The starting design is an antibody Fv modelled against a carbonic anhydrase from Roseiconus lacunae. Its heavy chain (HC) and light chain (LC) sit across a mostly helical surface, with the LC also reaching a neighbouring loop. None of these binders has been made or assayed, so every structure and binding effect is a prediction.

Target sequence: MSSVTDYTSDATNVSNNPYLGDLKETLLAADRPIQWLVIADDDPAMLRALQVALQGETAATLKKSWDLPIERDNHLRTSIEWSLRNSSIKNVLLVGHSEAIGAACQSVLAKSPSEGPRLNLQQDAHPNASPLLDRINRNNARQQAAMRSYAEQFGLFAKIPTVKQRAASGDLTLYGLYYRAESGVFLAYDVIENRYRPLMES

Starting design: VH: QVQLQESGPGLVAPSQSLSITCTVSGFSLTDYEVNWVRQPPGKGLEWLGMIFSDGNTYYNSALKSRLSISKDNSKSQVFLKMNSLHTDDTARYYCARESVEDMDYWGQGTTLTVSS VL: DIVLTQSPASLSASVGETVTITCRASGNSNGWIAWYQQKQGKSPQLLVYSTSYLADGVPSRFSGSGSGTQYSLKINSLQPEDFGSYYCQHDFVKSATFGGGTKLEIK

In silico complex, binder last:
Amino acid sequence: MSSVTDYTSDATNVSNNPYLGDLKETLLAADRPIQWLVIADDDPAMLRALQVALQGETAATLKKSWDLPIERDNHLRTSIEWSLRNSSIKNVLLVGHSEAIGAACQSVLAKSPSEGPRLNLQQDAHPNASPLLDRINRNNARQQAAMRSYAEQFGLFAKIPTVKQRAASGDLTLYGLYYRAESGVFLAYDVIENRYRPLMES
Amino acid sequence: QVQLQESGPGLVAPSQSLSITCTVSGFSLTDYEVNWVRQPPGKGLEWLGMIFSDGNTYYNSALKSRLSISKDNSKSQVFLKMNSLHTDDTARYYCARESVEDMDYWGQGTTLTVSS
Amino acid sequence: DIVLTQSPASLSASVGETVTITCRASGNSNGWIAWYQQKQGKSPQLLVYSTSYLADGVPSRFSGSGSGTQYSLKINSLQPEDFGSYYCQHDFVKSATFGGGTKLEIK
Repeated sequence: MSSVTDYTSDATNVSNNPYLGDLKETLLAADRPIQWLVIADDDPAMLRALQVALQGETAATLKKSWDLPIERDNHLRTSIEWSLRNSSIKNVLLVGHSEAIGAACQSVLAKSPSEGPRLNLQQDAHPNASPLLDRINRNNARQQAAMRSYAEQFGLFAKIPTVKQRAASGDLTLYGLYYRAESGVFLAYDVIENRYRPLMES
Repeated sequence: QVQLQESGPGLVAPSQSLSITCTVSGFSLTDYEVNWVRQPPGKGLEWLGMIFSDGNTYYNSALKSRLSISKDNSKSQVFLKMNSLHTDDTARYYCARESVEDMDYWGQGTTLTVSS
Repeated sequence: DIVLTQSPASLSASVGETVTITCRASGNSNGWIAWYQQKQGKSPQLLVYSTSYLADGVPSRFSGSGSGTQYSLKINSLQPEDFGSYYCQHDFVKSATFGGGTKLEIK
């Protein structure tokens, strides 16, 4: 694997970088300074909900597939770096997705297939109940793995050189949201507590 | 090939100052941050501080008042300076490149002995 | 401000055994734990980053795991070249902290 630092020769070429075309168009055409960079899966329902939530804010969106983890996605990292250098962006929002199964999530599933709560039904030799329990337990394992993968990828995202540098100086704030596609609900990712919290405060 | 190499004075008296140079090759200091880490004889690793590609520096809070990190991008050199040396500062001093995959390349280290 | 406590401080094992080294953080570390190997007289080498990802060239007998405040490095089927010291590390943005180390010796 080549070093993550060789962005300058290939990465600004629009034909070689699937993220840069739309991003450059958005940033260069904006009538007001773009203040938010949103990194999210290309899910139209989620993106519409984000647009409503960001009403009144100036944002540019990078649509990321989680097929490559952040440390292996040179085009994504280069596009983030370019955006932060060529704009007034002060806020980055990394949006996780409950149905995003990538290489990183598959690794977590292989090593820790079930860490969350498991449904334990009474075991009175009812063979027809076992397939339901198995399906429920597999779904719980998948959801927990996706949330763990998102948290790990958030940390790797924070280590992207320009992101880390500007976050350290206080010039950039990092936010996390996690979208549950099955319910259409966002959870706030609390970096300090490594917890997911409802956006509706009680 | 990514390489880092430390050079320093070897032996220094207490209360004096230390200056160690890290010379890098195979990458640019405008693209990567560099960390300083020390290891006293027979003991563990202690992070001292770092310098970002833009020149901003951050330090171990316990040592901050005595440390200064700087660099010269054109010479591919990073400098560690430490004032008011104690015998407890006797250690092997390393520089290490940071990437998204943490400290992926380390120098060989240079030994500093602080002796009265 | 995170303090990392490694255990055990030293460990004796035979070639072919499986060993586990642990790293406890004083606060939630969010999975941002790396592991380094240091052989006698050599510089540290990165083994694992972000809890469970192997660095390039690291044999698959190494694996990392953990969450919250508890992390571990597991070495299956020890080889002679695996003896040495191991350090966990946490970093976030503008600070880094190493654990106290674990010395793995041949029995």

Numbering is sequential along each chain. Antibody residues carry HC or LC, and unlabelled residues belong to the target. Acidic antibody side chains surround K159 and K164, HC CDR-H2 and LC CDR-L3 cover the helical stretch through A168, LC CDR-L2 faces E152 and L156, and LC CDR-L1 reaches V191 to N194.

The first design combines HC F52L and LC D91W. HC F52, in CDR-H2, rests against K164, Q165 and A168, while LC D91, in CDR-L3, forms salt bridges with K159 and K164. Predicted affinity is lower, and the complex cannot be placed reliably. Leucine may cover the helix less well than a flat ring, or tryptophan may crowd the lysines.

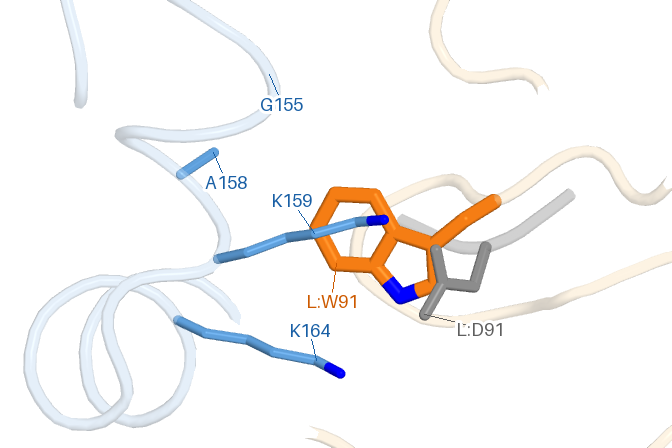
LC D91W near K159 and K164, with the old side chain gray, the new one orange and target residues blue. Each close-up shows one of several predicted models, with close polar atoms joined by dashes; a bond that most other predictions lack is treated as absent in the text.

Back on the starting design, LC D91Q replaces the same lysine-binding aspartate with a neutral amide. This is computed to be favorable and becomes the best design so far. LC Q91 hydrogen-bonds to K164, while LC W32 gains a bond to the A151 backbone and LC F92 meets V191. The lysines already have acidic HC partners, so a neutral group may serve here at a smaller cost in shed water.

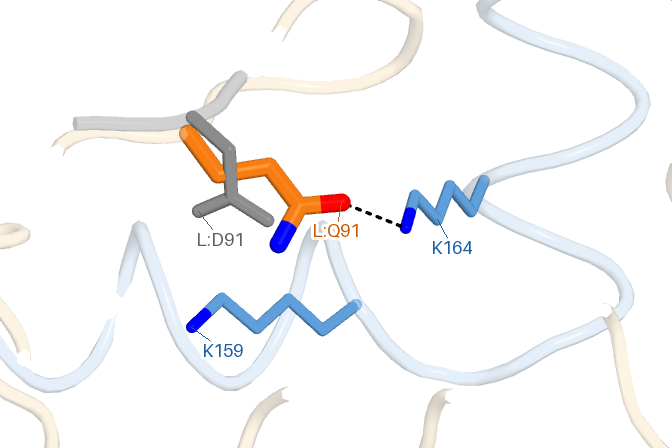
LC D91Q with K159 and K164.

Next comes LC K94W, at a CDR-L3 lysine that lies against A168 and hydrogen-bonds to its backbone. The design underperforms badly in silico, with no dependable binding mode. A rigid indole may not fit where the flexible lysine does.

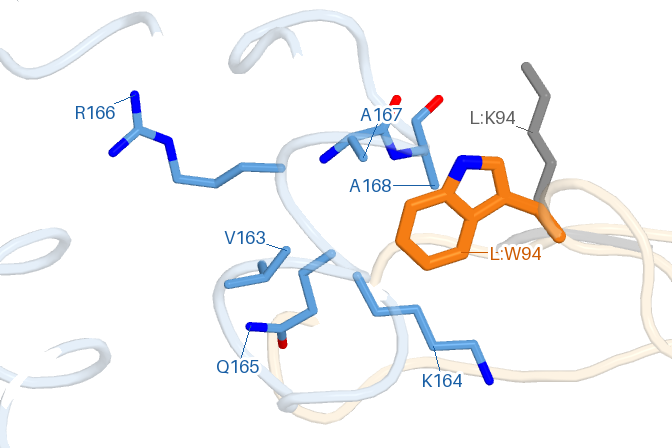
LC K94W overlaid on the earlier pose, near K164 to A168.

HC V100I, LC W32F and LC Y53R are tried together. At this point HC V100, in CDR-H3, only grazes E71, R77, L156, K159 and I160. LC W32 contacts F154, G155, V191 and the A151 backbone, and LC Y53 brushes E71, E152 and Q153. Predicted affinity is higher, and all three substitutions are carried forward.

HC I100 settles against L156, LC F32 keeps the contact with G155, and LC R53 forms salt bridges with E71 and E152. A positive charge between glutamates and extra hydrocarbon beside a leucine both make chemical sense, though their contributions cannot be separated. LC K94 loses its hydrogen bond along the way.

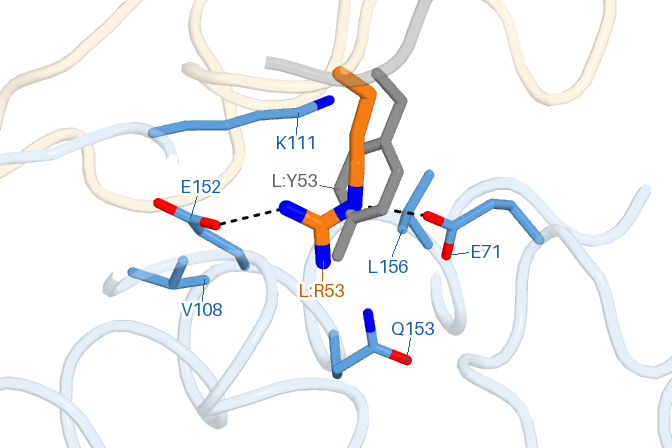
LC Y53R among E71, E152, Q153 and L156.

The following design carries HC F52L, HC D54R and HC E98D. HC F52 covers K164, Q165 and A168, HC D54 hydrogen-bonds to Q165, and HC E98 pairs with K164. The set is computed to be strongly unfavorable and gives no trustworthy pose. The shorter acid may not reach K164, and arginine brings positive charge toward a lysine-bearing helix. Both designs with HC F52L have now lost ground, but neither isolates it.

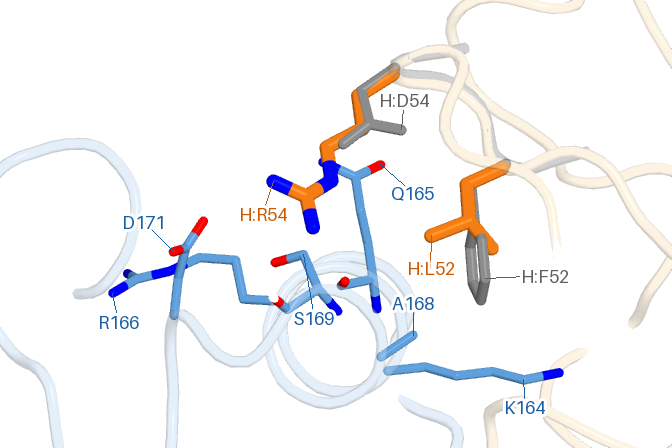
HC D54R and HC F52L overlaid on the earlier pose, near K164, Q165 and A168.

Another design tries LC Y49S, LC R53Y and LC F92K. The framework residue LC Y49 leans on L156, LC R53 bridges E71 and E152, and LC F92 touches V191. Predicted affinity is much lower, and the placement is uncertain. Tyrosine at LC 53 was workable earlier, so suspicion falls more on stripping the aromatic cover from L156 and V191.

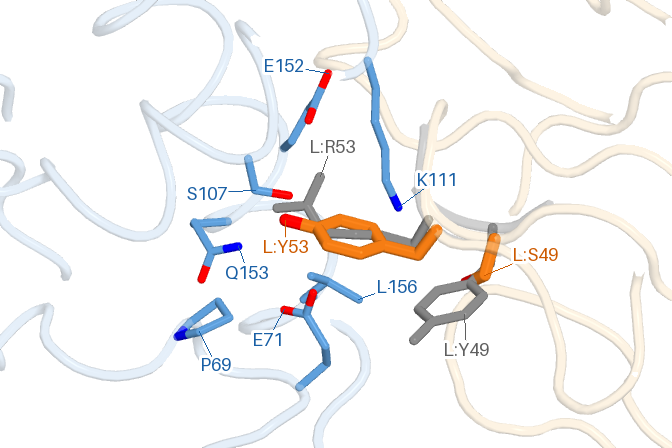
LC R53Y and LC Y49S overlaid on the earlier pose, near E71, E152 and L156.

HC D54E lengthens the acid that bonds to Q165, and LC K94W again replaces the lysine beside A168. The pair underperforms by a wide margin in silico, leaving no reliable interface to inspect. The tryptophan did similar damage alone, so this says little about glutamate at HC 54.

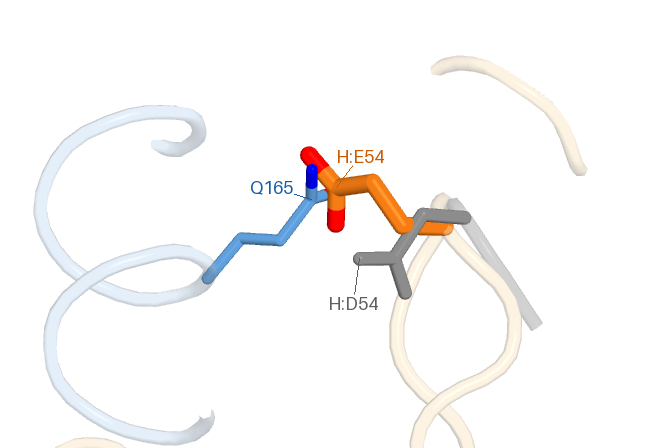
HC D54E overlaid on the earlier pose, beside Q165.

Now LC S29G, LC S50D and LC F92L go in together. LC S29 skims N194, LC S50 touches L156 and bonds to the E152 backbone, and LC F92 lies against V191. The combination is computed to be highly unfavorable, and the complex is poorly defined. An aspartate beside a glutamate and a leucine is a plausible problem, although a looser CDR-L1 or the lost ring could also matter.

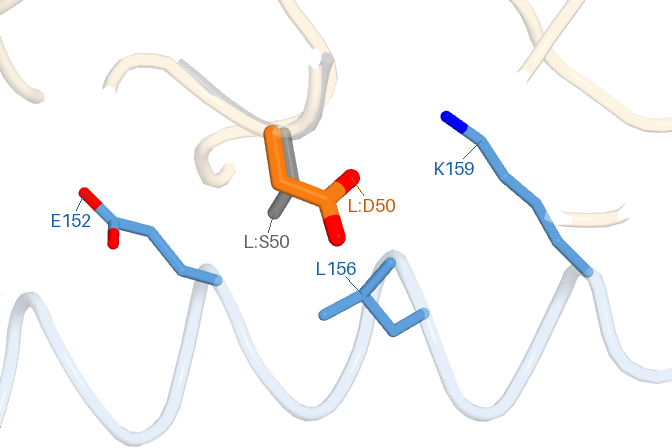
LC S50D overlaid on the earlier pose, near E152, L156 and K159.

HC E33R and HC D102S alter the acids that form salt bridges with K164 and K159, respectively. Predicted affinity is far lower, with no convincing docking. The likely cause is electrostatic, since one lysine loses its acidic partner while the other is confronted with a like charge.

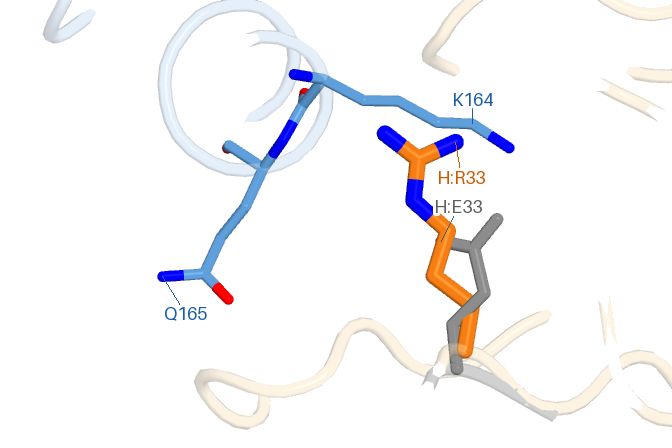
HC E33R overlaid on the earlier pose, near K164 and Q165.

The next design has HC S53K, HC Y58N and LC S50K. HC S53 bonds to Q165, HC Y58 rests on A168 and bonds to the backbone of A168 and S169, and LC S50 sits against E152 and L156. It underperforms severely in silico, and its pose is doubtful. Long lysines may not fit where small serines do, and asparagine lacks tyrosine's reach.

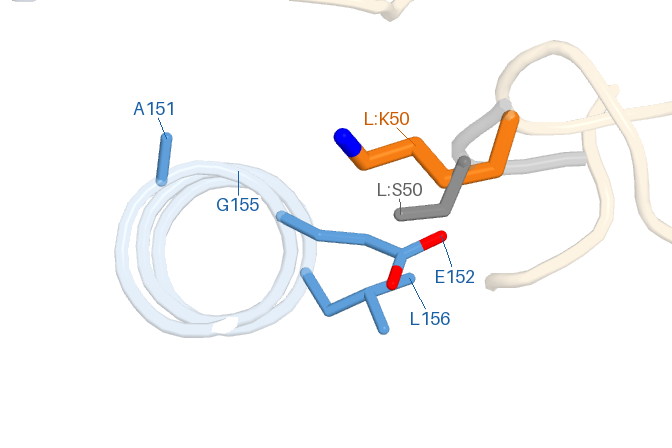
LC S50K near A151, E152, G155 and L156.

HC S99D changes a CDR-H3 serine that has no persistent contact with the target. The substitution is computed to be unfavorable. HC D99 only brushes R77, and the LC CDR-L1 contacts rearrange. The new charge may lose some hydration without earning a salt bridge.

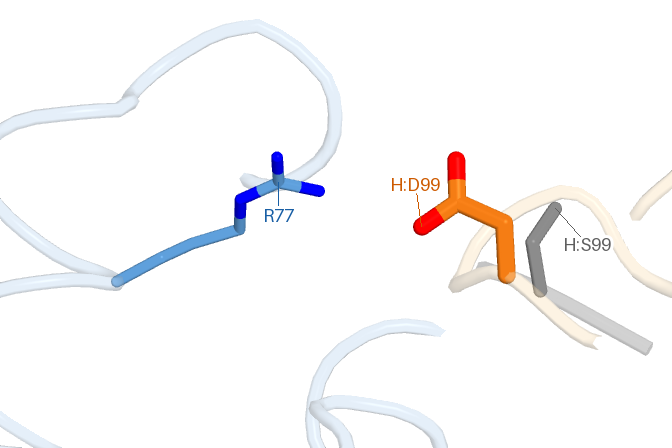
HC S99D beside R77.

HC D31T and LC G31N modify the first CDR of each chain. HC D31 makes no lasting contact, and LC G31 lies just within reach of A151, E152, G155 and K159. Predicted affinity is essentially unchanged, so neither is kept. The pose shifts, with LC N31 against E152 and HC T31 grazing D6 and P161. Gains around V191 may be offset by hydrogen bonds lost at S169 and N194.

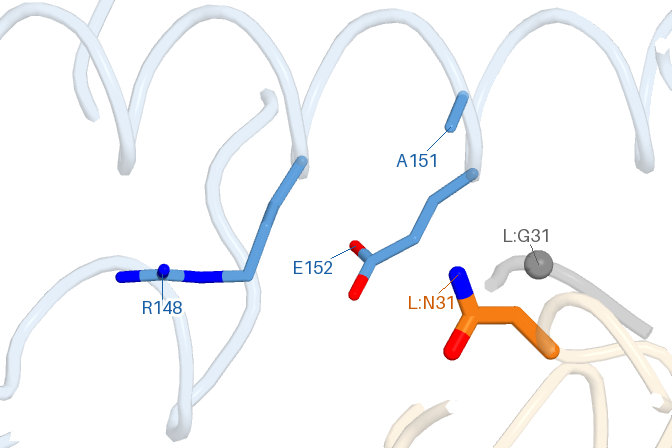
LC G31N near R148, A151 and E152.

HC F52Y adds a hydroxyl to the ring over K164, Q165 and A168, while HC I100W enlarges the residue touching L156. Predicted affinity is markedly lower. Yet HC Y52 keeps the same neighbours, and HC W100 spreads across V4, E71, R77, L156 and K159, also hydrogen-bonding to K159 through its backbone. These contacts do not explain the drop, and they show that a larger footprint need not improve a design.

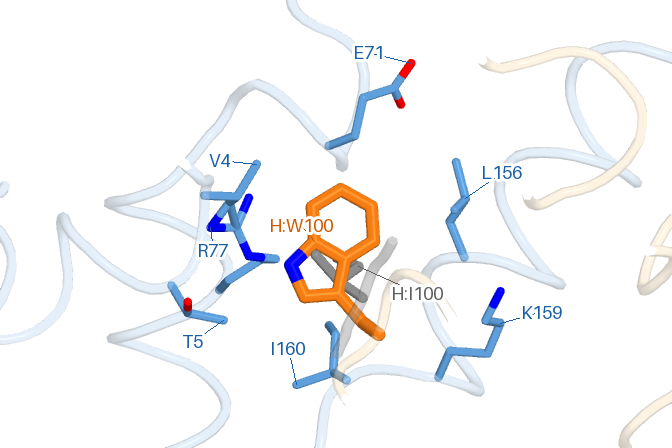
HC I100W among V4, E71, R77, L156 and K159.

HC D31F, LC N28K and LC S52E come next. HC D31 has no regular partner, LC N28 touches N194 and bonds to its backbone, and LC S52 hydrogen-bonds with K111 and E152. The trio is computed to be very unfavorable, and no clear pose emerges. Glutamate could repel E152, or lysine could disturb the fit at N194.

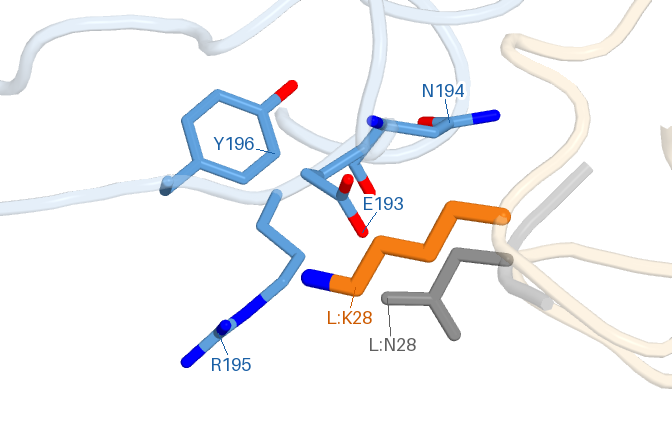
LC N28K overlaid on the earlier pose, near E193, N194 and R195.

HC Y58R, on its own, replaces the CDR-H2 tyrosine that covers A168 and bonds to the A168 and S169 backbone. It underperforms heavily in silico. HC R58 keeps the A168 interactions but loses S169, and LC CDR-L1 loses hydrogen bonds to N194. Similar losses accompanied HC D31T and LC G31N at no net predicted cost, so the missing ring or the added charge is the likelier explanation.

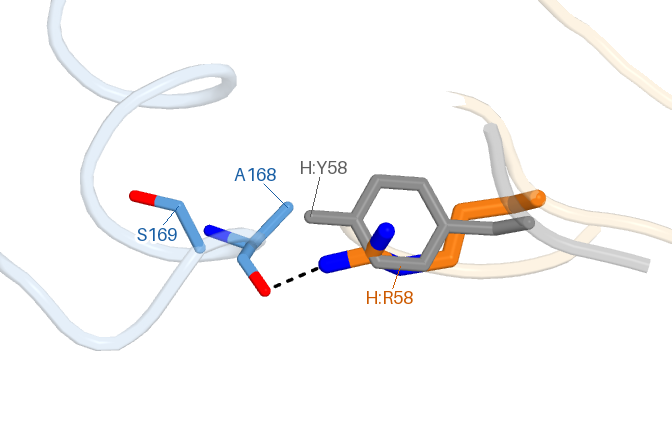
HC Y58R beside A168 and S169.

LC G31T, LC S52Y and LC R53N all lie near E152. LC G31 is in faint contact with it, LC S52 bonds to it and to K111, and LC R53 pairs with it and with E71. Predicted affinity stays about level, and the best design so far stands. LC T31 and LC Y52 both press against E152, LC N53 merely grazes E71, and LC N30 finds a hydrogen bond to Y189. The new contacts may compensate for the lost salt bridges, which appear replaceable.

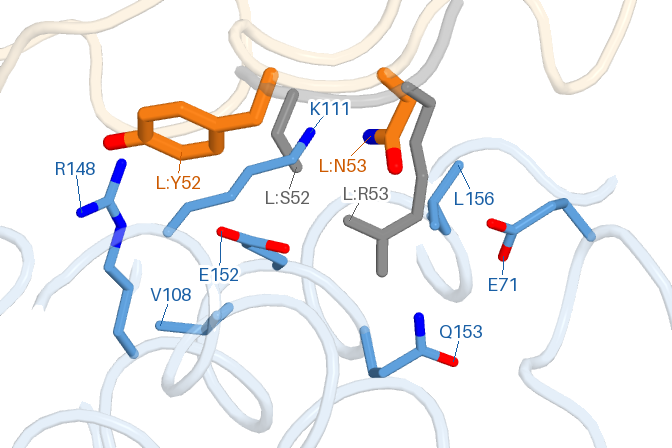
LC R53N and LC S52Y near E71, K111 and E152.

HC E33I and LC G31F introduce hydrophobic side chains. HC E33 forms a salt bridge with K164, while LC G31 has no side chain to offer nearby A151 and E152. The design outperforms the best design so far in silico, and both substitutions are kept.

The pose shifts, placing HC I33 against P161 and LC F31 across A151, E152 and N194. HC I100 gains contacts with E71 and I160 and a backbone hydrogen bond to K159, while K164 keeps HC E98 and LC Q91. Better burial of nonpolar surface probably outweighs the lost salt bridge, though neither substitution can take the credit alone.

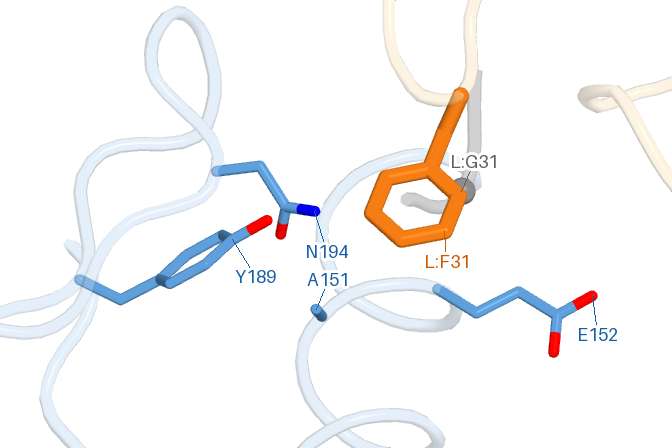
LC G31F with A151, E152, Y189 and N194.

This is the best design overall, with a confidently modelled interface and much higher predicted affinity than the start. It carries HC E33I and HC V100I, along with LC G31F, LC W32F, LC Y53R and LC D91Q.

Final design: VH: QVQLQESGPGLVAPSQSLSITCTVSGFSLTDYIVNWVRQPPGKGLEWLGMIFSDGNTYYNSALKSRLSISKDNSKSQVFLKMNSLHTDDTARYYCARESIEDMDYWGQGTTLTVSS VL: DIVLTQSPASLSASVGETVTITCRASGNSNFFIAWYQQKQGKSPQLLVYSTSRLADGVPSRFSGSGSGTQYSLKINSLQPEDFGSYYCQHQFVKSATFGGGTKLEIK

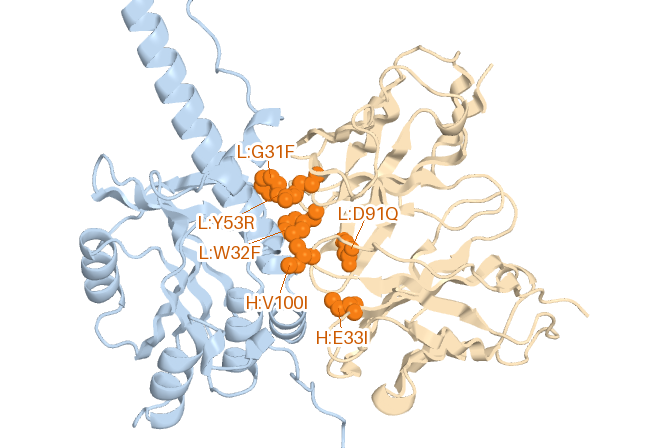
The final complex, with the target pale blue, the binder pale orange and side chains that differ from the start as orange spheres.

For this target, the predictions favor a mixed charged and hydrophobic interface centred on K159 and K164. The acids HC E98 and HC D102 pair with those lysines, while LC 91 is better as a neutral glutamine. Around them, isoleucines at HC 33 and HC 100 cover P161 and I160, and aromatics at HC 52, HC 58, LC 31, LC 32, LC 49 and LC 92 lie over the helices and adjoining loop. Small polar residues at HC 53, HC 54 and LC 50 supply hydrogen bonds. Arginine at LC 53 complements E71 and E152 but does not seem essential.

The clearest things to avoid, each computed to be unfavorable alone, are tryptophan at LC 94, arginine at HC 58 and aspartate at HC 99. Evidence from combined substitutions is less certain, but it argues against positive charge facing K164, charged residues at LC 50, tryptophan at HC 100 and trading the rings at HC 52, LC 49 or LC 92 for nonaromatic side chains.